# Substitutions in a nanobody against a Rhizobium TIGR02444 family protein

The nanobody covered a largely helical surface of a TIGR02444 family protein from Rhizobium, where a patch of aromatic and aliphatic side chains lay among charged residues. All structures and outcomes were computed rather than measured, so every verdict on binding was a prediction from a modeled interface.

Target sequence: MEKAPDALAEKTLASGNARSGQDSGAARRAAFCANVFDVIVRLYGEPGIASWCLEAQTRHAVDVPSLLFFALADSDGHGTDDGEMQRLLERAGEWRSHFVLPLRHLRLTLRQGRRNTAEIEFYEKIKAAELEAERLQVRRLADDFLPLEGPGGLAARYLETISMPEPEAAELVERLRDATKAVCHGFPIMRTEDLKTS

Starting nanobody: QVQLVESGGGLVQAGGSLRLSCAASGSIDSVLLSGWYRQAPGKQRELVATIFIDGYTNYADSVKGRFTISRDNAKNTVYLQMNSLKPEDTAVYYCRHIYGFDPPDDDYWGQGTQVTVSS

This is the structural model for those sequences.
């Protein structure tokens, strides 16, 4: 348990709202949506996870931010029914295809050439925009997901929708499950007092 | 065409300190996470410290309490402060930046900087 101090300020605010319960619920959801991307990044930074995700993306076109979001939601015991799951995936996929992937294509194209200072600055802006588009994909997914209830198994169900072979999908899900334990330490992603780093 | 240059290595007595720098030719504002790795002769490269875009840090057990990773976005540089150095810390140290969920290939490694800790 090692860490940066900023989480204390937001934890204190969330825990101090007990007297106005309904407003504190909305505040916790807003803080969760603001922080979930950072938690996904920590999961991605666990040993081996980036390599497993890259292979899955290369072989099966896996949407890595969405997969990681579903793995975190699974670790917290949340879920949704099949109809709402399909709607979540369609909305995330639409955002990804319209913004994330075109920006990635521009970044990869710009990476390959010699660049003067102005073109290097442009490349950096495209990189920043691509990352922000992925952050927004996750934020939008969280906003859509939080009011939902239903069965779990979200990461596995997502991988089924893209027809990943079952033995391969099961292994990826197992590794993600283990990695979420290292990142979350039993912290549900719906609790704002536990989402910030210290 | 982003380049990474590790520096700050050298020969130091056990118990001494070194500060490594990883200078990028471009902005690191969008770097999702950065890692310092080390590789001793005949061994696999191992992760020793990570700093994330939000400033959170993580360390290998073997260096925790002795090493500190930090980043300075204004200078496009990630640092590794190494204190209480031991002979087993002897290795070539490398840094790596991960820019998004589509990680670049392994040619985004720097050339490395040698750290030698004498007993």
């Amino acid at each position: 348990m090692e860490k940066a101090p900023d989480a204390l300020a937001e934890k204190t605010l969330a825990s101090g709202n007990a007297r106005s319960g309904q407003d504190s619920g909305a505040a916790r959801r807003a803080a969760f949506c603001a922080n979930v991307f950072d938690v996904i990044v920590r999961l991605y930074g666990e040993p081996g996870i980036a390599s497993w995700c890259l292979e899955a993306q290369t072989r099966h076109a896996v949407d890595v931010p969405s997969l990681l979001f579903f793995a975190l939601a699974d670790s917290d015991g949340h879920g949704t029914d099949d109809g709402e799951m399909q709607r979540l995936l369609e909305r995330a996929g639409e955002w990804r295809s319209h913004f994330v992937l075109p920006l990635r294509h521009l970044r990869l194209t710009l990476r390959q050439g010699r660049r003067n200072t102005a073109e290097i600055e442009f490349y950096e802006k495209i990189k920043a925009a691509e990352l922000e588009a992925e952050r927004l994909q996750v934020r939008r997914l969280a906003d859509d997901f939080l009011p939902l209830e239903g069965p779990g198994g979200l990461a596995a169900r997502y991988l089924e929708t893209i027809s990943m072979p079952e033995p391969e999908a099961a292994e990826l899900v197992e590794r993600l499950r283990d990695a979420t334990k290292a990142v979350c330490h039993g912290f549900p992603i719906m609790r704002t007092e536990d989402l910030k780093t210290s | 065409q982003v380049q990474l240059v590790e520096s700050g290595g050298g020969l130091v007595q056990a118990g001494g300190s070194l500060r490594l720098s990883c200078a990028a030719s471009g902005s690191i504002d969008s770097v999702l996470l950065s890692g310092w790795y080390r590789q001793a002769p005949g061994k696999q490269r191992e992760l020793v410290a990570t700093i994330f875009i939000d400033g959170y840090t993580n360390y290998a057990d073997s260096v925790k309490g002795r090493f500190t990773i930090s980043r300075d976005n204004a200078k496009n540089t990630v640092y590794l402060q190494m204190n209480s150095l031991k002979p087993e810390d002897t290795a070539v140290y490398y840094c790596r930046h991960i820019y998004g969920f589509d990680p670049p290939d392994d040619d985004y490694w720097g050339q490395g900087t040698q750290v030698t800790v004498s007993s």

Residues were numbered sequentially along each chain, without an antibody scheme. Initially, nanobody Leu32 (CDR1) and Phe101 (CDR3) occupied the hydrophobic patch, CDR2 gathered around target Arg42, and nanobody Asp102 (CDR3) faced target Arg104 and Arg107. Each variant was made from the incumbent, the best design so far, and compared with it.

## Leu32Tyr and Asp102Phe

Leu32 rested against target Phe37, Val41, Tyr44 and Leu131, while Asp102 formed salt bridges with Arg104 and Arg107 and a hydrogen bond with Gln57. The variant was predicted to bind far worse and could not be placed reliably. Lost charge pairing, crowding of the patch, or both may have been responsible.

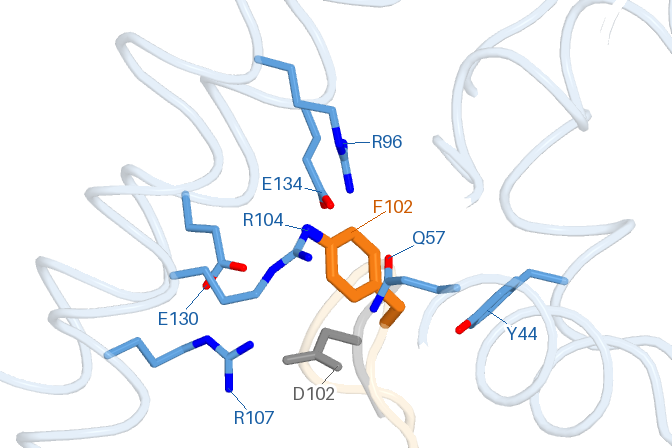
Asp102Phe is shown with the old side chain gray, the new one orange, and target residues, including Gln57, Arg104 and Arg107, blue. Here and below, any dashes link polar atoms that lie close in one sampled model; only those that persist from model to model count as bonds in the text.

## Ser27Glu and Phe52Trp

Ser27 in CDR1 touched target Glu124, and Phe52 in CDR2 lay against Val41 and Arg42. Together the substitutions were computed to be strongly unfavorable, leaving no dependable pose. Repulsion between glutamates and the bulk of tryptophan were both plausible causes.

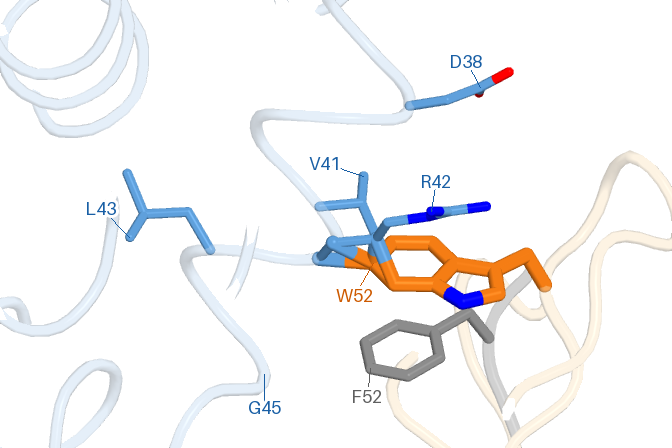
Phe52Trp is shown with target Asp38, Val41 and Arg42.

## Ile98Asp

Ile98 in CDR3 only grazed target Tyr44. Predicted binding was essentially unchanged, and the incumbent stood. Aspartate made equally little contact, suggesting a peripheral position, although nanobody Leu32 lost its packing against Tyr44.

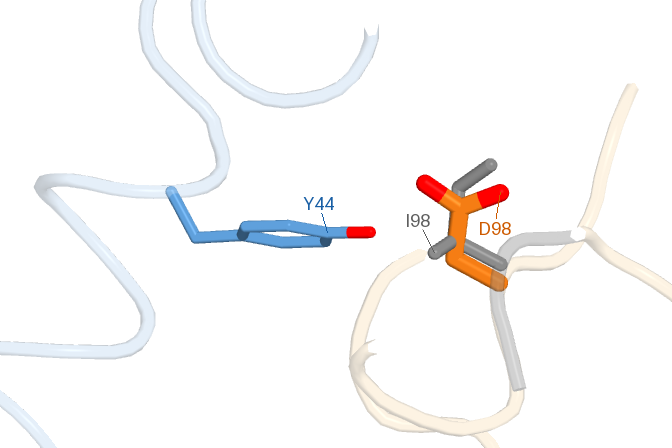
Ile98Asp appears beside target Tyr44.

## Leu32Asp

Leu32, which contacted target Phe37, Val41, Tyr44 and Leu131, was now replaced alone. Predicted binding became far worse, and no credible pose emerged. Burying a carboxylate among these side chains probably cost hydration without offering a compensating charge.

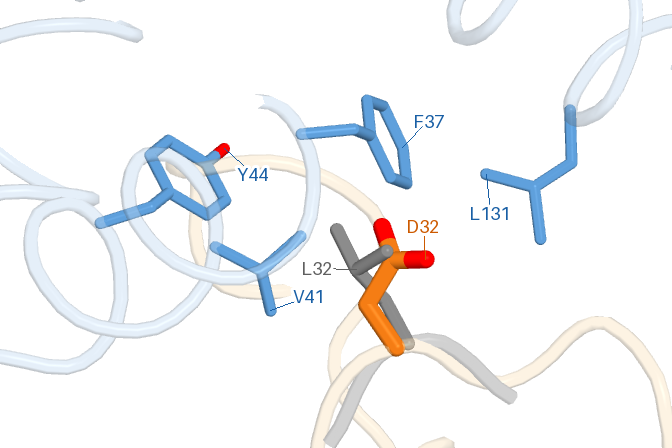
Leu32Asp is laid onto the earlier pose among target Phe37, Val41, Tyr44 and Leu131.

## Asp54Tyr and Gly100Asn

Asp54 in CDR2 formed a salt bridge with target Arg42 despite lying against the like-charged Asp38, and Gly100 in CDR3 brushed Tyr44. The pair was computed to be unfavorable. Tyr54 met target Phe37 and Asp38, and Asn100 hydrogen-bonded to Glu130, but these gains apparently did not repay losses that included the salt bridge.

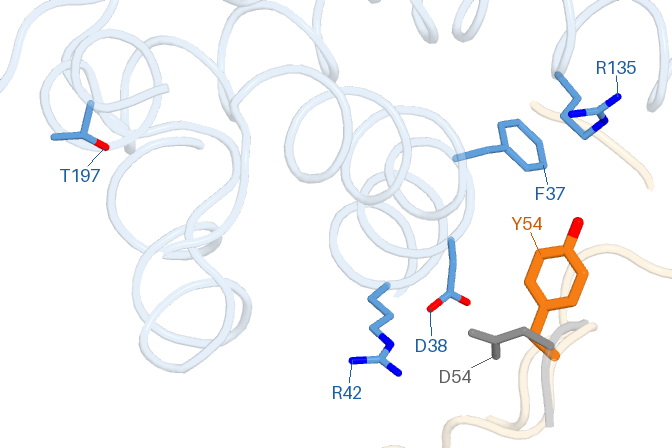
Asp54Tyr is drawn with target Phe37, Asp38 and Arg42.

## Asp54Val and Tyr108Phe

Asp54 paired with target Arg42, whereas Tyr108 in CDR3 had no persistent partner. This variant was predicted to bind worse. The pose shifted, Val54 scarcely reached target Asp38, and Phe108 remained uninvolved. The missing salt bridge was again a likely contributor.

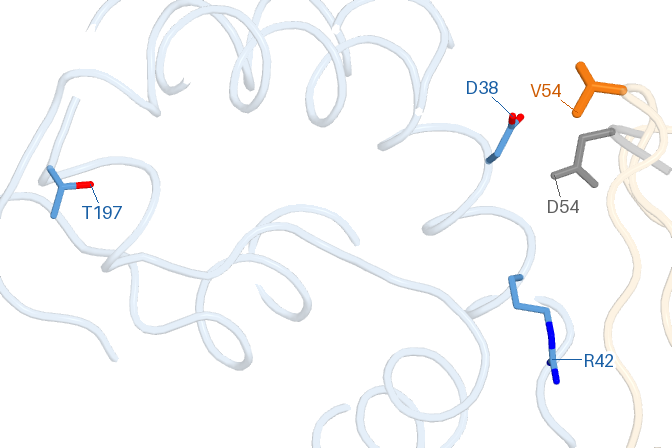
Asp54Val is shown with target Asp38, Arg42 and Thr197.

## Gly100Arg and Phe101Tyr

Gly100 lightly touched target Tyr44, while Phe101 nestled among Phe37, Ile40, Tyr44, Val64, Pro65, Leu68 and Glu134. Replacing both was computed to be highly unfavorable, and the nanobody's placement became uncertain. The mostly nonpolar pocket may have accommodated neither an added hydroxyl nor a neighboring arginine.

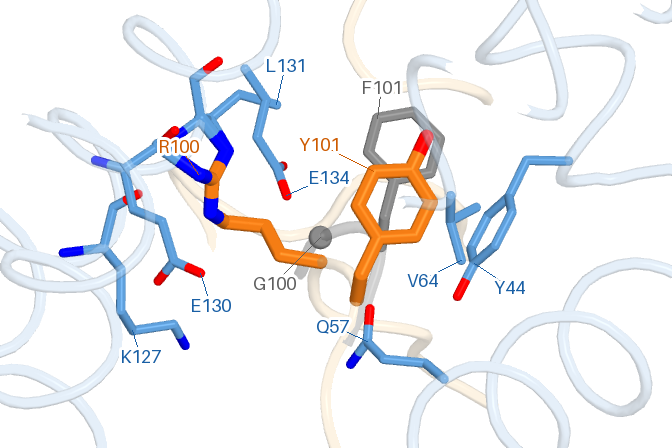
Phe101Tyr and Gly100Arg appear with target Tyr44, Val64, Glu130 and Glu134.

## Asp54Tyr and Tyr99Leu

Asp54 bridged to target Arg42, and Tyr99 in CDR3 leaned on Lys127. Worse binding was predicted. In a shifted pose, Tyr54 hydrogen-bonded to target Glu132 and touched Arg135, while Leu99 made little contact. Nanobody Asp102 also lost its salt bridge to Arg104, suggesting that the disturbance spread beyond the substituted sites.

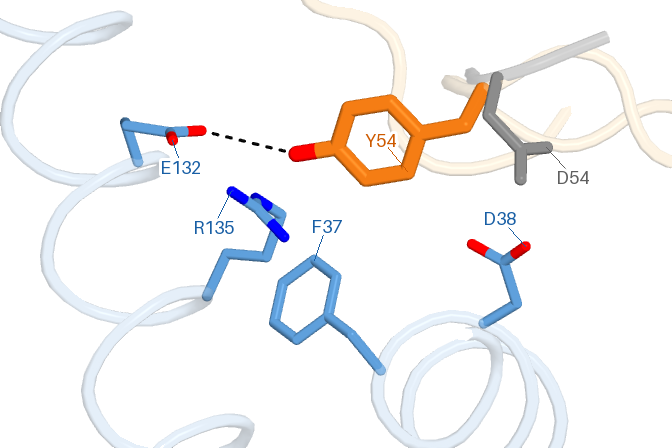
Asp54Tyr is shown near target Glu132 and Arg135, with the old binder laid onto the new pose.

## Phe52Trp

Phe52, lying against target Val41 and Arg42, was changed on its own. The variant was predicted to bind far worse and lacked a reliable pose. Tryptophan thus sufficed for a large penalty without Ser27Glu, probably because its fused rings did not fit.

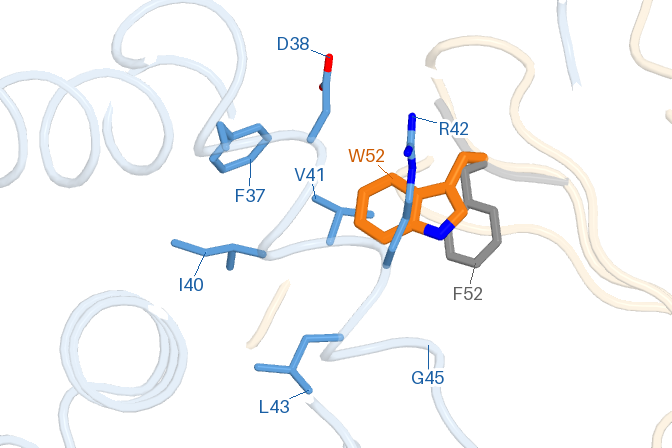
Phe52Trp is laid onto the earlier pose beside target Val41, Arg42 and Gly45.

## Asp54Arg and Tyr99Asp

Asp54 was paired with target Arg42, and Tyr99 contacted Lys127. The combination was computed to be unfavorable. Asp99 gained a salt bridge to Lys127, but Arg54 hardly touched target Asp38, and nanobody Tyr56 lost contact with Arg42. Every variant lacking Asp54 had fared worse, which implicated its salt bridge, although none changed that position alone.

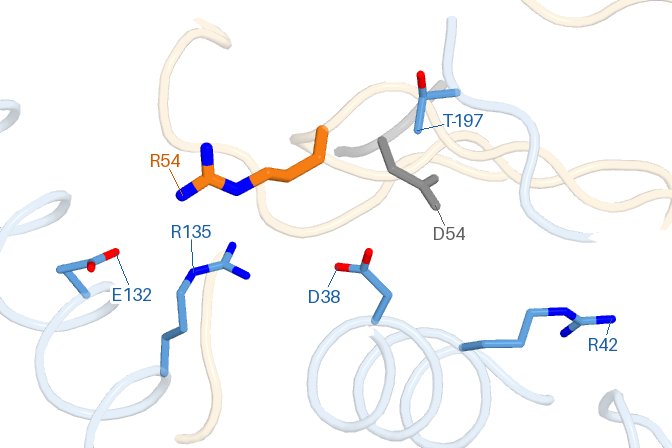
Asp54Arg is drawn with target Asp38, Arg42, Glu132 and Arg135.

## Phe101Tyr and Pro103Tyr

Phe101 filled the hydrophobic pocket, and Pro103, also in CDR3, touched target Leu54. Much worse binding was predicted, with no trustworthy pose. Tyr101 had now appeared in two severe losses, consistent with a poorly tolerated buried hydroxyl, though its effect was never isolated.

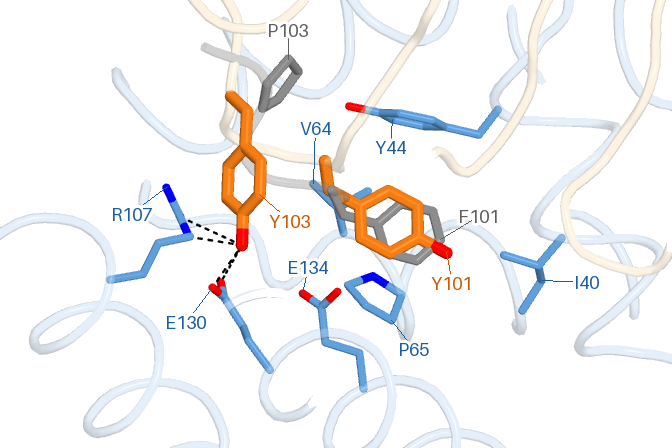
Phe101Tyr and Pro103Tyr appear with target Ile40, Tyr44, Val64, Pro65 and Arg107.

## Phe52Tyr

Phe52 packed against target Val41 and Arg42. Adding a hydroxyl was computed to be favorable, and this variant became the incumbent. Tyr52 kept both partners, while elsewhere nanobody Asp105 gained a salt bridge to target Arg107 and nanobody Leu32 lost contact with Tyr44. The local contacts did not explain the improvement.

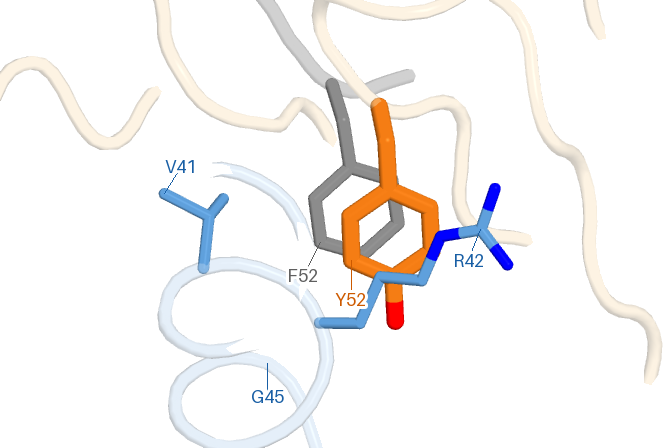
Phe52Tyr is shown with target Val41, Arg42 and Gly45.

## Tyr52Phe and Tyr56Ser

Both CDR2 tyrosines touched target Arg42, and Tyr52 also met Val41. The variant was predicted to bind about equally well and was not adopted. Phe52 kept the packing, and Ser56 hydrogen-bonded to Arg42, which lost its salt bridge with nanobody Asp54. Serine may have offset the cost of reverting position 52.

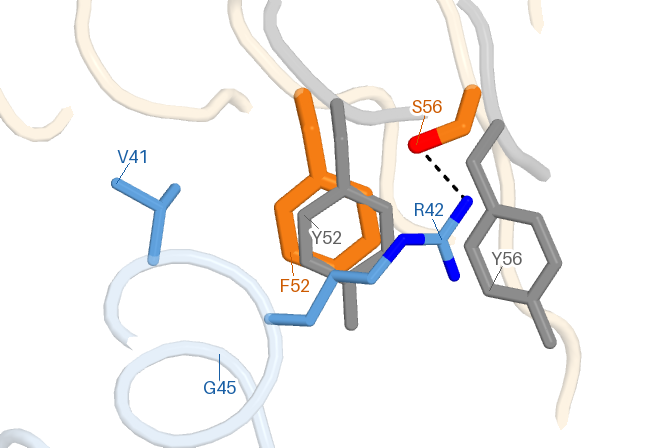
Tyr52Phe and Tyr56Ser are drawn with target Val41, Arg42 and Gly45.

## Ser30Thr and Pro103Ala

Ser30 in CDR1 only skimmed target Leu131, and Pro103 rested on Leu54. Better binding was predicted, and both substitutions were carried forward. Thr30 packed against target Ala128 and Leu131, Ala103 made little contact with Leu54, and the nanobody framework met the target's N-terminus. Threonine's extra methyl group plausibly helped, but the two effects could not be separated.

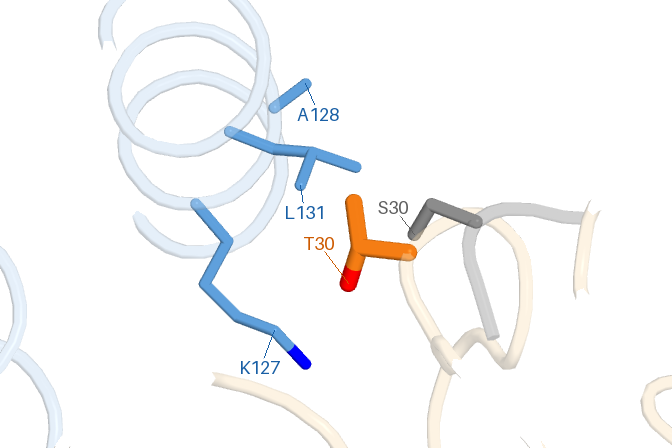
Ser30Thr appears beside target Lys127, Ala128 and Leu131.

## Tyr56Ser and Pro104Asp

Tyr56 now lay against target Asp6 and Arg42, while Pro104 in CDR3 had no stable contact. The pair was computed to be favorable and entered the incumbent. Ser56 hydrogen-bonded to Arg42, and Asp104 touched target Leu108 and made a backbone hydrogen bond to Arg111. The backbones of nanobody Phe101 and Ala103 also bonded to target Gln57, while the N-terminal contacts disappeared. Removing proline may have let the loop settle, though either substitution could have supplied the gain.

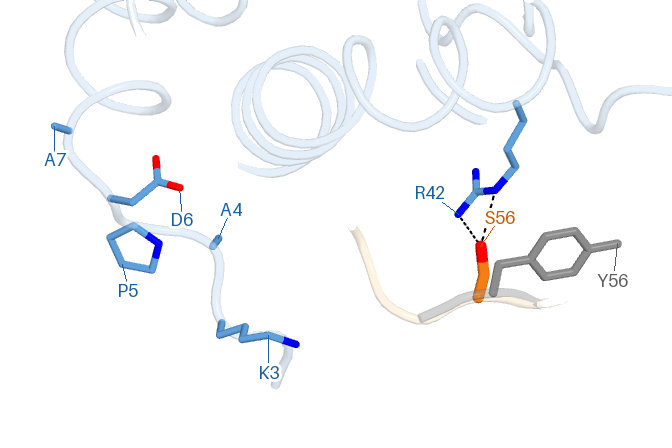
Tyr56Ser is shown with target Pro5, Asp6 and Arg42.

## Leu33Glu and Tyr99Phe

Leu33 in CDR1 sat against target Gly45, and Tyr99 now only grazed Lys127. The variant was predicted to bind far worse. Glu33 still touched Gly45 and Phe99 packed against Lys127, but nanobody Asp54 lost its salt bridge to Arg42. That loss and an unpaired charge at position 33 were possible causes.

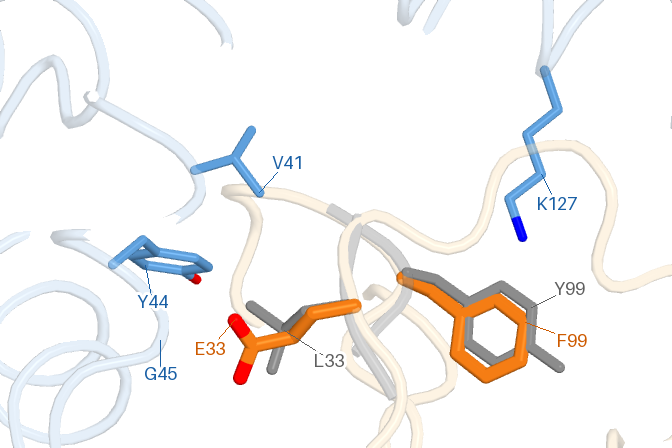
Leu33Glu and Tyr99Phe appear with target Val41, Tyr44, Gly45 and Lys127.

## Asp107Glu

Nanobody Asp107 in CDR3 made no lasting contact with the target. Lengthening it was computed to be neutral, and the incumbent remained. Glu107 likewise found no partner, as expected of a side chain outside the interface.

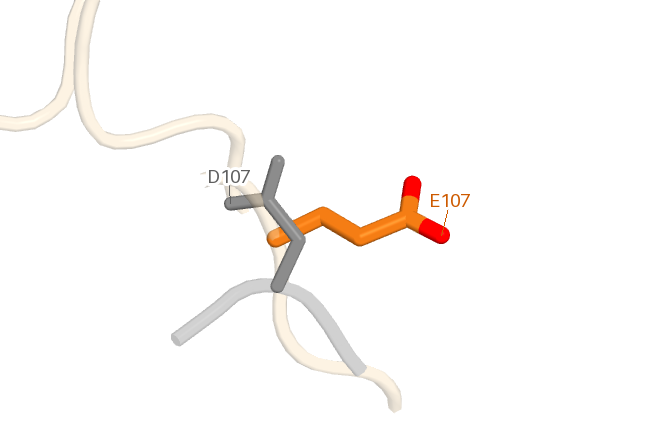
Asp107Glu is shown with no target residue near enough to draw.

## Tyr52Phe and Ala103Pro

Tyr52 contacted target Val41 and Arg42, while Ala103 touched Leu54 and hydrogen-bonded through its backbone to Gln57. The double reversion was computed to be unfavorable. Both positions kept their packing, but that backbone bond vanished, as did one from nanobody Gly100 to target Tyr44. Proline's lack of an amide hydrogen may have contributed, alongside removal of the previously favorable hydroxyl.

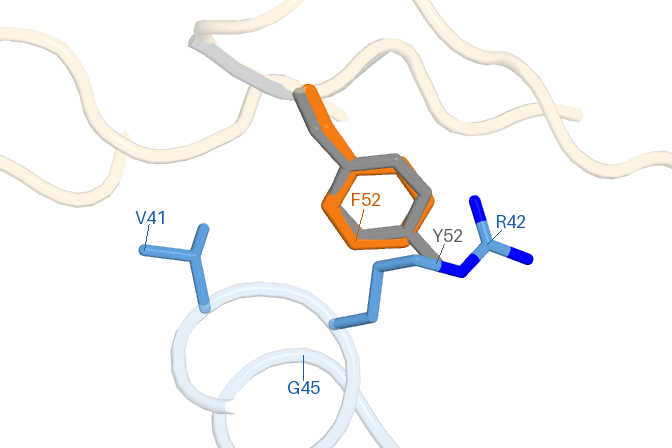
Tyr52Phe is drawn with target Val41, Arg42 and Gly45.

## Ser30Thr, Phe52Tyr, Tyr56Ser, Pro103Ala and Pro104Asp together

The best design carried these five substitutions. It was predicted to bind far better than the starting nanobody, with a confidently modeled interface.

Final nanobody: QVQLVESGGGLVQAGGSLRLSCAASGSIDTVLLSGWYRQAPGKQRELVATIYIDGSTNYADSVKGRFTISRDNAKNTVYLQMNSLKPEDTAVYYCRHIYGFDADDDDYWGQGTQVTVSS

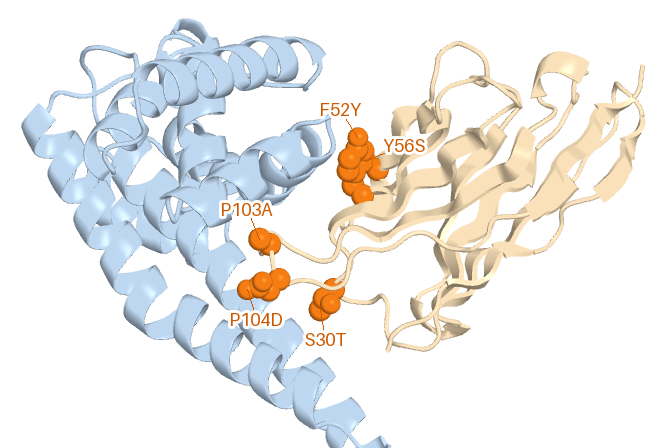
The whole final complex is shown with the target pale blue, the binder pale orange, and side chains differing from the start as orange spheres.

The predictions favored a nonpolar center, with nanobody Leu32 on the hydrophobic patch and Phe101 in the pocket. Around target Arg42, they favored a single aromatic ring at binder position 52, preferably tyrosine, together with the acidic Asp54 and the small, hydrogen-bonding Ser56. Nanobody Thr30 extended the packing toward target Ala128 and Leu131.

In CDR3, the preferred design offered Asp102, Asp105 and Asp106 to the target's cluster of Arg104, Arg107 and Arg111, and replaced the prolines at 103 and 104 with residues that made backbone hydrogen bonds. The clearest things to avoid were aspartate at 32 and tryptophan at 52. On the weaker evidence of paired substitutions, the predictions also disfavored tyrosine at 101, glutamate at 33, and removal of the carboxylates at 54 and 102.